# Fitting a nanobody to a bacterial transporter

A tryptophan sits on a helix of the target, a bacterial transporter or one domain of it, with charged side chains close by. This tutorial follows a nanobody modelled against that site.

Target sequence: MSDPTLPSGAPAPKPATQPRNPLHGVTLEAMVTQLADFYGWDGLAQRVPVRCFALDPSVASSLKFLRKTPWAREKVEGLYLFMLREQRRVR

Starting nanobody: QLQLVESGGGLVQAGGSLRLSCTASGSVDDMGWFRQGPGKEREFVAYIFLSVGKTYYADSVKGRFTISRDNAKNTLYLQMNSLKSEDTAVYYCAAQRSSRTFEMVWGKGTRVTVSS

Here is the predicted structure of the unmutated complex.
Amino acid sequence: MSDPTLPSGAPAPKPATQPRNPLHGVTLEAMVTQLADFYGWDGLAQRVPVRCFALDPSVASSLKFLRKTPWAREKVEGLYLFMLREQRRVR
Amino acid sequence: QLQLVESGGGLVQAGGSLRLSCTASGSVDDMGWFRQGPGKEREFVAYIFLSVGKTYYADSVKGRFTISRDNAKNTLYLQMNSLKSEDTAVYYCAAQRSSRTFEMVWGKGTRVTVSS
């Protein structure tokens, strides 16, 4: 009687689900580097509103911040996946 | 074009409670609350990713604040309990618009003042 609410039919967070994690093998450094190249630092700051993207941004400072800031890391990971889809549409 | 309208701010005594509301004029993928206290930079308070129902809180508000959403009203809430003077700030709602760019949209803010 405690088992019917088990999440067998409930959605799991997509990034945590693991038959084919699209971020497997992708480092946070690679994500930030590619996002900055694609959007520019200003475009990145508009999409993930953290100071380290807006004020004197660098990959190194971004990594320090994101490792400590789970909500921001979740936004960055989502944006990275969005960017990959956009790149396929444009190509 | 997406607009976010906050309400519910005001003056409250320390130890009291307030509930903030933020109504979105269109579909959003994720939403959250940020705040800016006197002489401080804007800081994260709480966030919800709607498709997966995942929530995050700043350490300073964990256990006191609760973020929630009423999907039928397209409205985000922040229940703030056990308020402290350090919670005094302008509170901003922010959201990512669905099916557009991955850009954030911000409300104009609602002021919360916690008096001792």

Every structure and outcome here is computed, and nothing is measured in an experiment. Residues are numbered sequentially along each chain, not by an antibody scheme.

At the start, the binder's Phe34, Phe44 and Tyr56 surround that tryptophan, Trp71, while its Asp30, Glu41, Lys54 and Glu103 pair with the target's Lys75, Arg51, Glu74 and Arg47, respectively. Each trial makes one mutation in the working design, the best binder so far.

## Phe102 to Asp

Does Phe102 to Asp enhance binding? No, predicted binding is diminished. The phenylalanine lies against the target's Arg47, Gly78, Leu79 and Phe82, whereas the aspartate variant cannot be placed reliably. A small, charged group probably suits this largely nonpolar patch poorly, even with an arginine nearby.

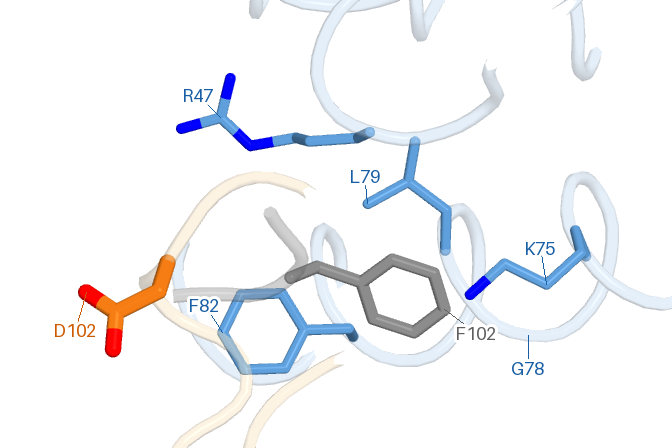
Phe102 (gray) to Asp (orange), overlaid on the earlier pose, with target Arg47, Lys75, Gly78, Leu79 and Phe82 (blue). Only one of the repeated predictions is pictured each time, with dashes for its possible hydrogen bonds; the discussion ignores those that don't recur across predictions.

## Gln96 to Glu

Is Gln96 to Glu worth synthesizing for tighter binding? No, it is predicted to bind worse. Glutamine hydrogen-bonds to the target's Lys75. Glutamate could in principle pair with that lysine, yet no dependable pose emerges. The position may prefer a neutral amide.

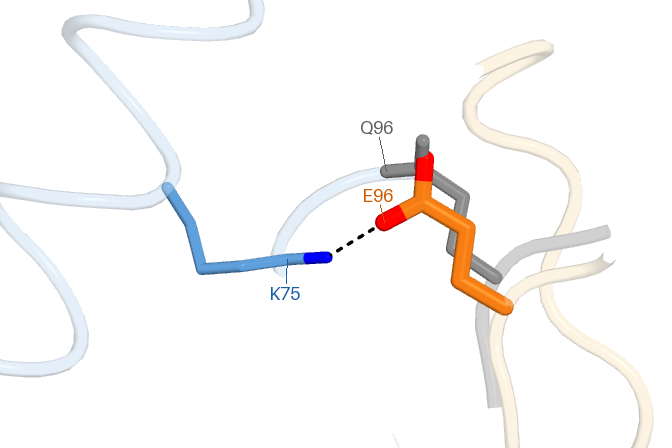
Gln96 to Glu beside target Lys75.

## Tyr56 to Asn

Is Tyr56 to Asn affinity-enhancing, affinity-reducing or neutral? Neutral, by prediction. Asparagine still rests on the target's Pro70 and Trp71 but gives up tyrosine's packing and hydrogen bond with Glu74. The binder's Lys54 now leans on that glutamate, perhaps compensating. The working design keeps tyrosine.

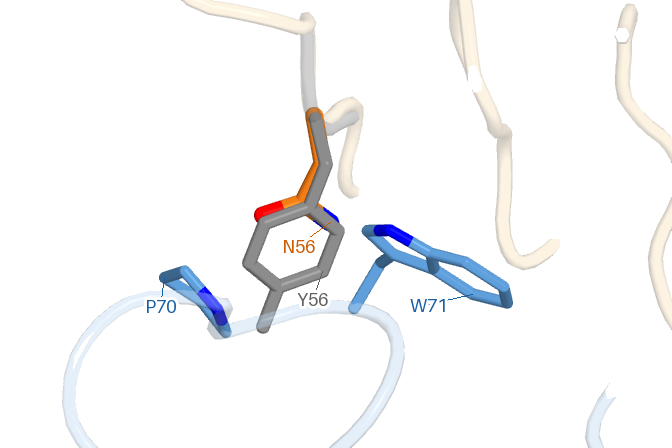
Tyr56 to Asn with target Pro70 and Trp71, the old binder overlaid on the new pose.

## Arg100 to Leu

Is binding enhanced by Arg100 to Leu? No, it is computed to weaken. Arginine only grazes the target's Phe82, and with leucine the binder's placement becomes uncertain. So light a contact does not explain the loss.

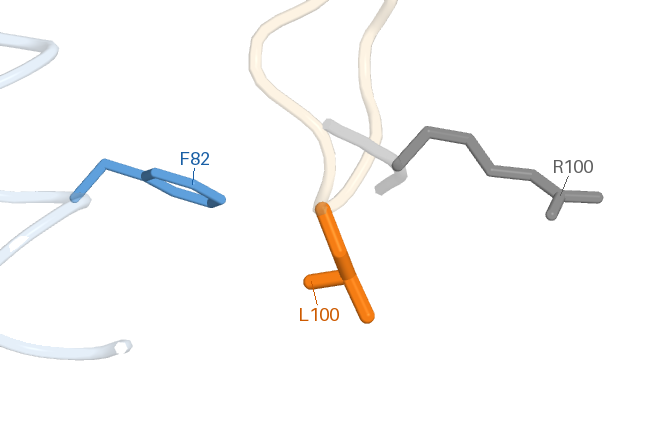
Arg100 to Leu near target Phe82.

## Phe102 to Val

Would Phe102 to Val be worth making? No, weaker binding is expected. The ring spans the target's Arg47, Gly78, Leu79 and Phe82, and valine leaves no trustworthy pose. Valine is nonpolar but short, which suggests that reach matters too.

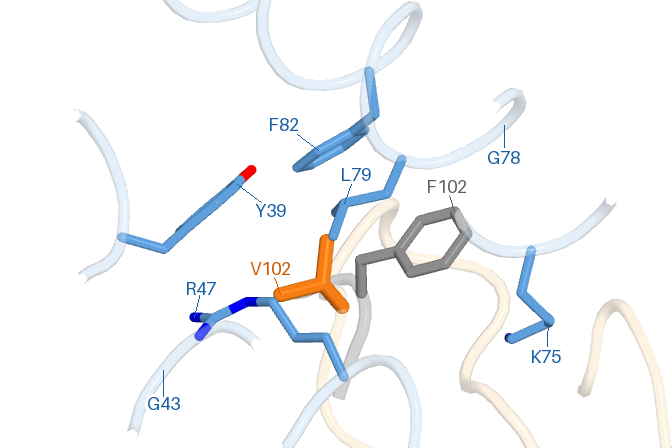
Phe102 to Val, overlaid on the earlier pose, with target residues including Arg47, Gly78, Leu79 and Phe82.

## Phe49 to Trp

Does Phe49 to Trp raise affinity, lower it or leave it alone? Predicted affinity stays about the same. Tryptophan preserves the packing against the target's Glu74 and Lys75 and adds a hydrogen bond to Glu74. Elsewhere, binder Phe34 reaches target Pro49 and binder Gln96 bonds to the backbone of target Arg47, but binder Tyr47 leaves target Lys75. The extra contacts bring no net benefit, and phenylalanine stays.

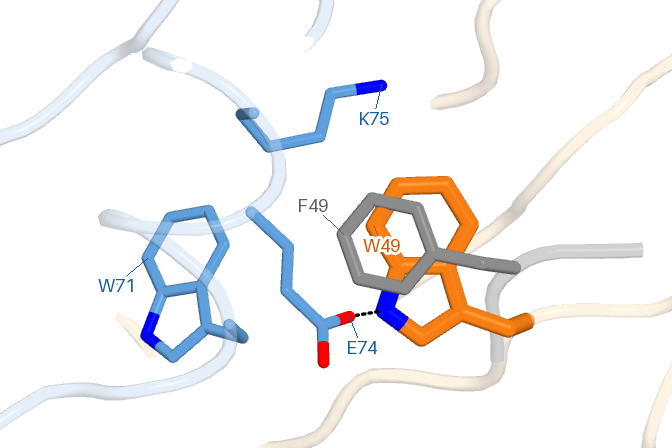
Phe49 to Trp with target Trp71, Glu74 and Lys75.

## Ser99 to Gly

Does Ser99 to Gly strengthen binding? Yes, modelled binding is enhanced. Neither residue touches the target consistently, but binder Phe34 gains contact with target Pro49, while binder Lys54 loses its salt bridge to target Glu74. Glycine allows backbone angles that serine disfavors, so the loop may settle more comfortably. Gly99 enters the working design.

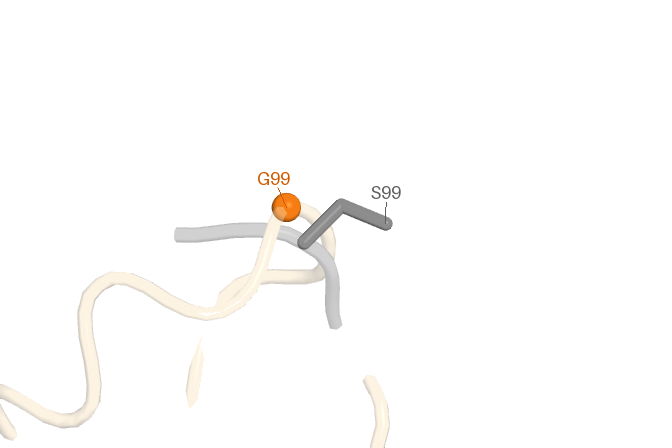
Ser99 to Gly, with no target residue close enough to draw.

## Gln96 to Leu

If tighter binding is the goal, does Gln96 to Leu merit synthesis? No, the prediction is weaker binding. Leucine cannot make glutamine's hydrogen bond to the target's Lys75 and merely brushes it. The pose shifts, and binder Lys54 regains its salt bridge to target Glu74, apparently without making up the difference.

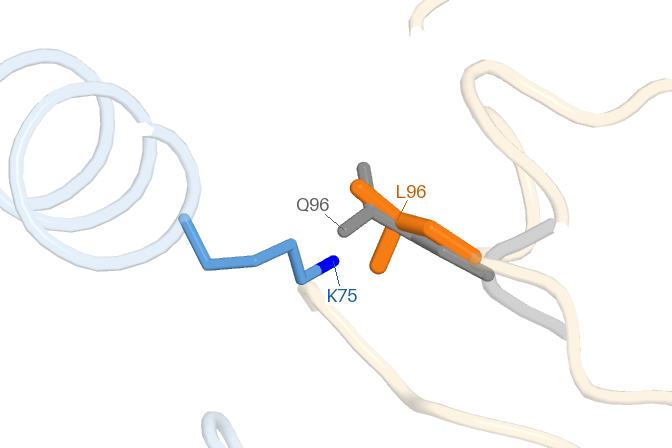
Gln96 to Leu beside target Lys75.

## Asp30 to Tyr

Would you class Asp30 to Tyr as enhancing, reducing or neutral? Strongly affinity-reducing, in the prediction. Aspartate forms a salt bridge with the target's Lys75, and the tyrosine variant finds no convincing pose. The lost charge, the added bulk or both could be responsible.

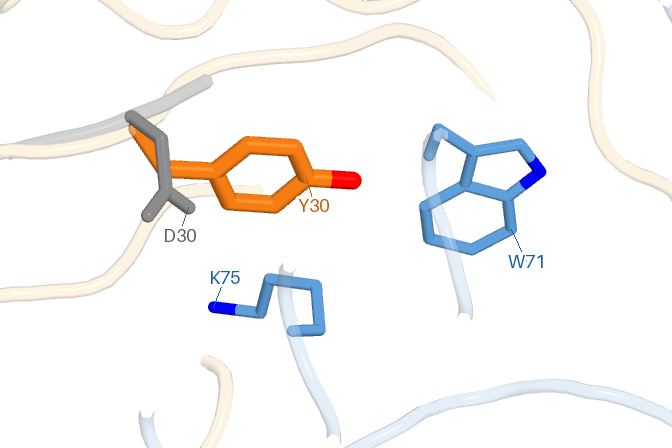
Asp30 to Tyr, overlaid on the earlier pose, with target Trp71 and Lys75.

## Val52 to Leu

Is binding improved by Val52 to Leu? Yes, it is predicted to improve. Neither side chain has a lasting target contact, so the effect is presumably indirect. Binder Lys54 recovers its salt bridge with target Glu74, and the backbones of binder Met104 and target Gln46 form a hydrogen bond. Leu52 is carried forward.

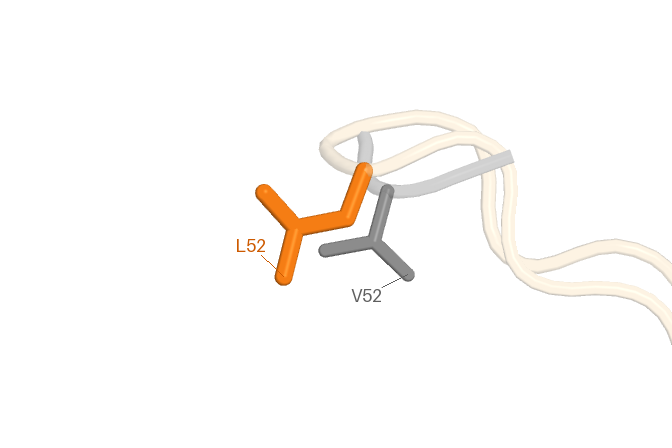
Val52 to Leu, with no target residue within drawing range.

## Arg100 to Tyr

Is Arg100 to Tyr worth synthesizing? Yes, likely so, as computed binding is tighter. Tyrosine only skims the target's Phe82, just as arginine does, so the contacts leave the gain unexplained. Tyr100 joins the working design.

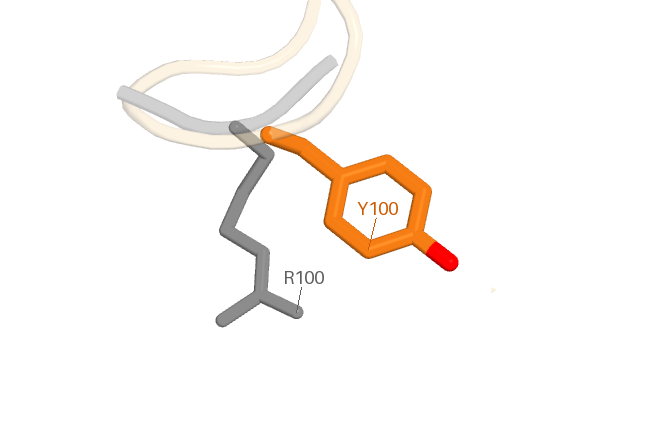
Arg100 to Tyr, with no target residue near enough to show.

## Phe102 to Asn

Does Phe102 to Asn enhance, reduce or preserve affinity? It greatly reduces predicted affinity. Asparagine still meets the target's Arg47 and Phe82 but lacks the ring's contacts with Gly78 and Leu79, and binder Asp30 stops packing against target Lys75. A small polar amide seems unable to cover this patch.

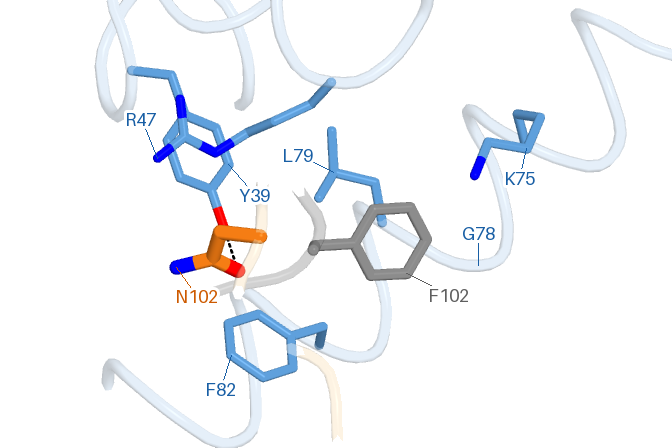
Phe102 to Asn with target residues including Arg47, Gly78, Leu79 and Phe82.

## Phe49 to Asp

Does Phe49 to Asp enhance binding? No, modelled binding falls sharply. A ring lying along the target's Glu74 and Lys75 gives way to a negative charge beside Glu74, which probably repels it. The binder's Tyr47 and Gln96 gain hydrogen bonds, but its Asp30, Tyr47 and Met104 lose packing against target Lys75, Trp71 and Arg47, respectively.

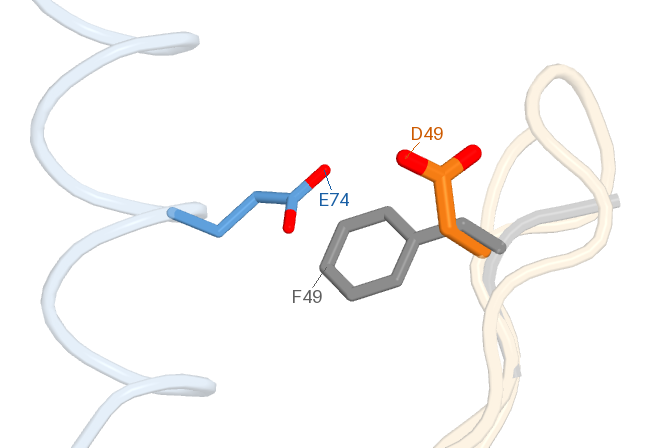
Phe49 to Asp beside target Glu74, the old binder overlaid on the new pose.

## Phe49 to Arg

Would Phe49 to Arg be worth making for tighter binding? No, it is expected to bind far worse. Despite its complementary charge, arginine hardly reaches the target's Glu74, and the ring's packing against Glu74 and Lys75 disappears. Target Lys75 gains a hydrogen bond from binder Tyr47 but loses packing from binder Asp30. With both charges faring badly, this position appears to need a flat ring against the carbon stems of those target side chains.

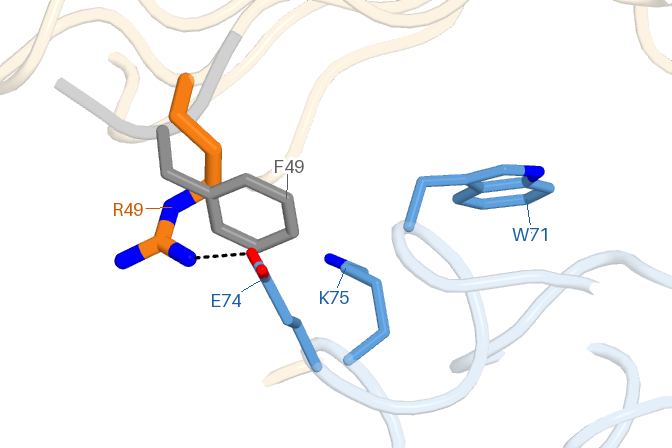
Phe49 to Arg with target Trp71, Glu74 and Lys75.

## Gln96 to Asp

Is Gln96 to Asp affinity-enhancing, affinity-reducing or neutral? It is predicted to be strongly reducing. Glutamine by now has only glancing contact with the target's Lys75, and aspartate makes a salt bridge there. However, binder Glu103 loses both its packing and its salt bridge with target Arg47, and binder Phe34 leaves target Pro49. The new ion pair seems to cost more elsewhere than it earns.

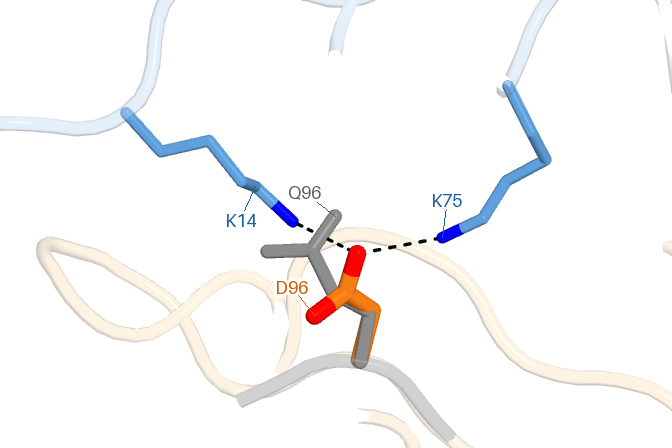
Gln96 to Asp with target Lys14 and Lys75, the old binder overlaid on the new pose.

## Tyr56 to Val

Is binding enhanced by Tyr56 to Val? No, computed binding is greatly diminished. Valine keeps contact with the target's Trp71 but loses Pro70 and the hydrogen bond to Glu74. Binder Tyr47 also comes away from target Trp71 and Lys75, and binder Asp30 loses its packing against that lysine. Since asparagine is tolerated without the hydrogen bond, albeit in an earlier design, lost packing is the likelier cause.

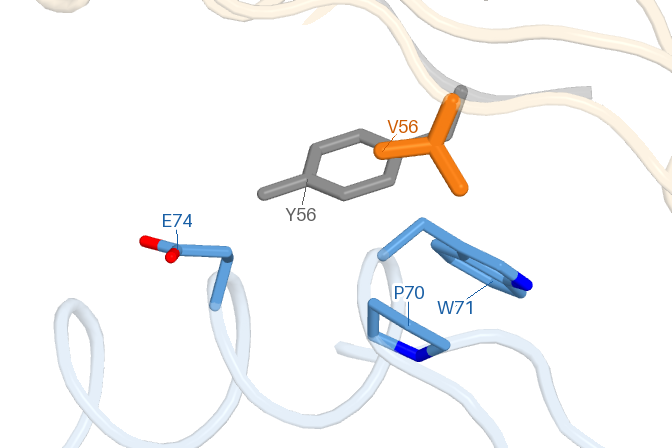
Tyr56 to Val with target Pro70, Trp71 and Glu74.

## Val52 to Leu, Ser99 to Gly and Arg100 to Tyr together

The best design carries these three mutations. It is predicted to bind far better than the start, and its interface is modelled with confidence.

Final nanobody: QLQLVESGGGLVQAGGSLRLSCTASGSVDDMGWFRQGPGKEREFVAYIFLSLGKTYYADSVKGRFTISRDNAKNTLYLQMNSLKSEDTAVYYCAAQRSGYTFEMVWGKGTRVTVSS

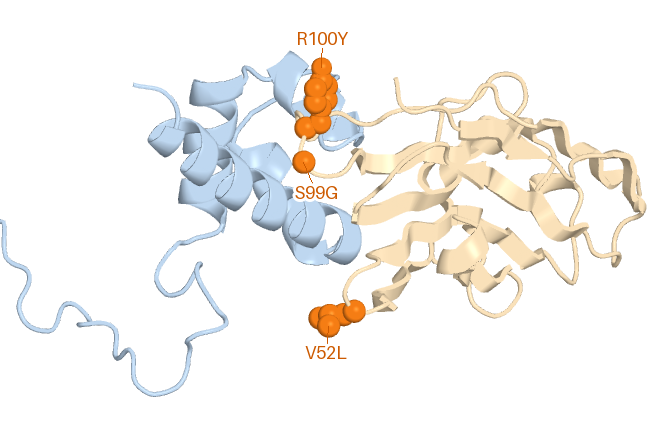
The final complex, with the target pale blue, the binder pale orange and the changed side chains as orange spheres.

What does this target want from a binder? The predictions favor aromatic side chains at the center of the interface: Phe102 over the target's Gly78, Leu79 and Phe82, phenylalanine or tryptophan at binder position 49, and Tyr56 on target Pro70 and Trp71, where asparagine also serves. Near target Lys75, they favor an acidic Asp30 and a neutral, polar Gln96. The binder's Phe34, Phe44, Met104 and Trp106 add packing, and its Glu41 and Glu103 add salt bridges, though none of these is varied.

The predicted gains come from Leu52, Gly99 and Tyr100, binder residues that touch the target little or not at all. The predictions disfavor shrinking Phe102, putting a charge at position 49, an acid or leucine at 96, tyrosine at 30, valine at 56 or leucine at 100. A nearby opposite charge on the target is not, by itself, a reason to add one to the binder.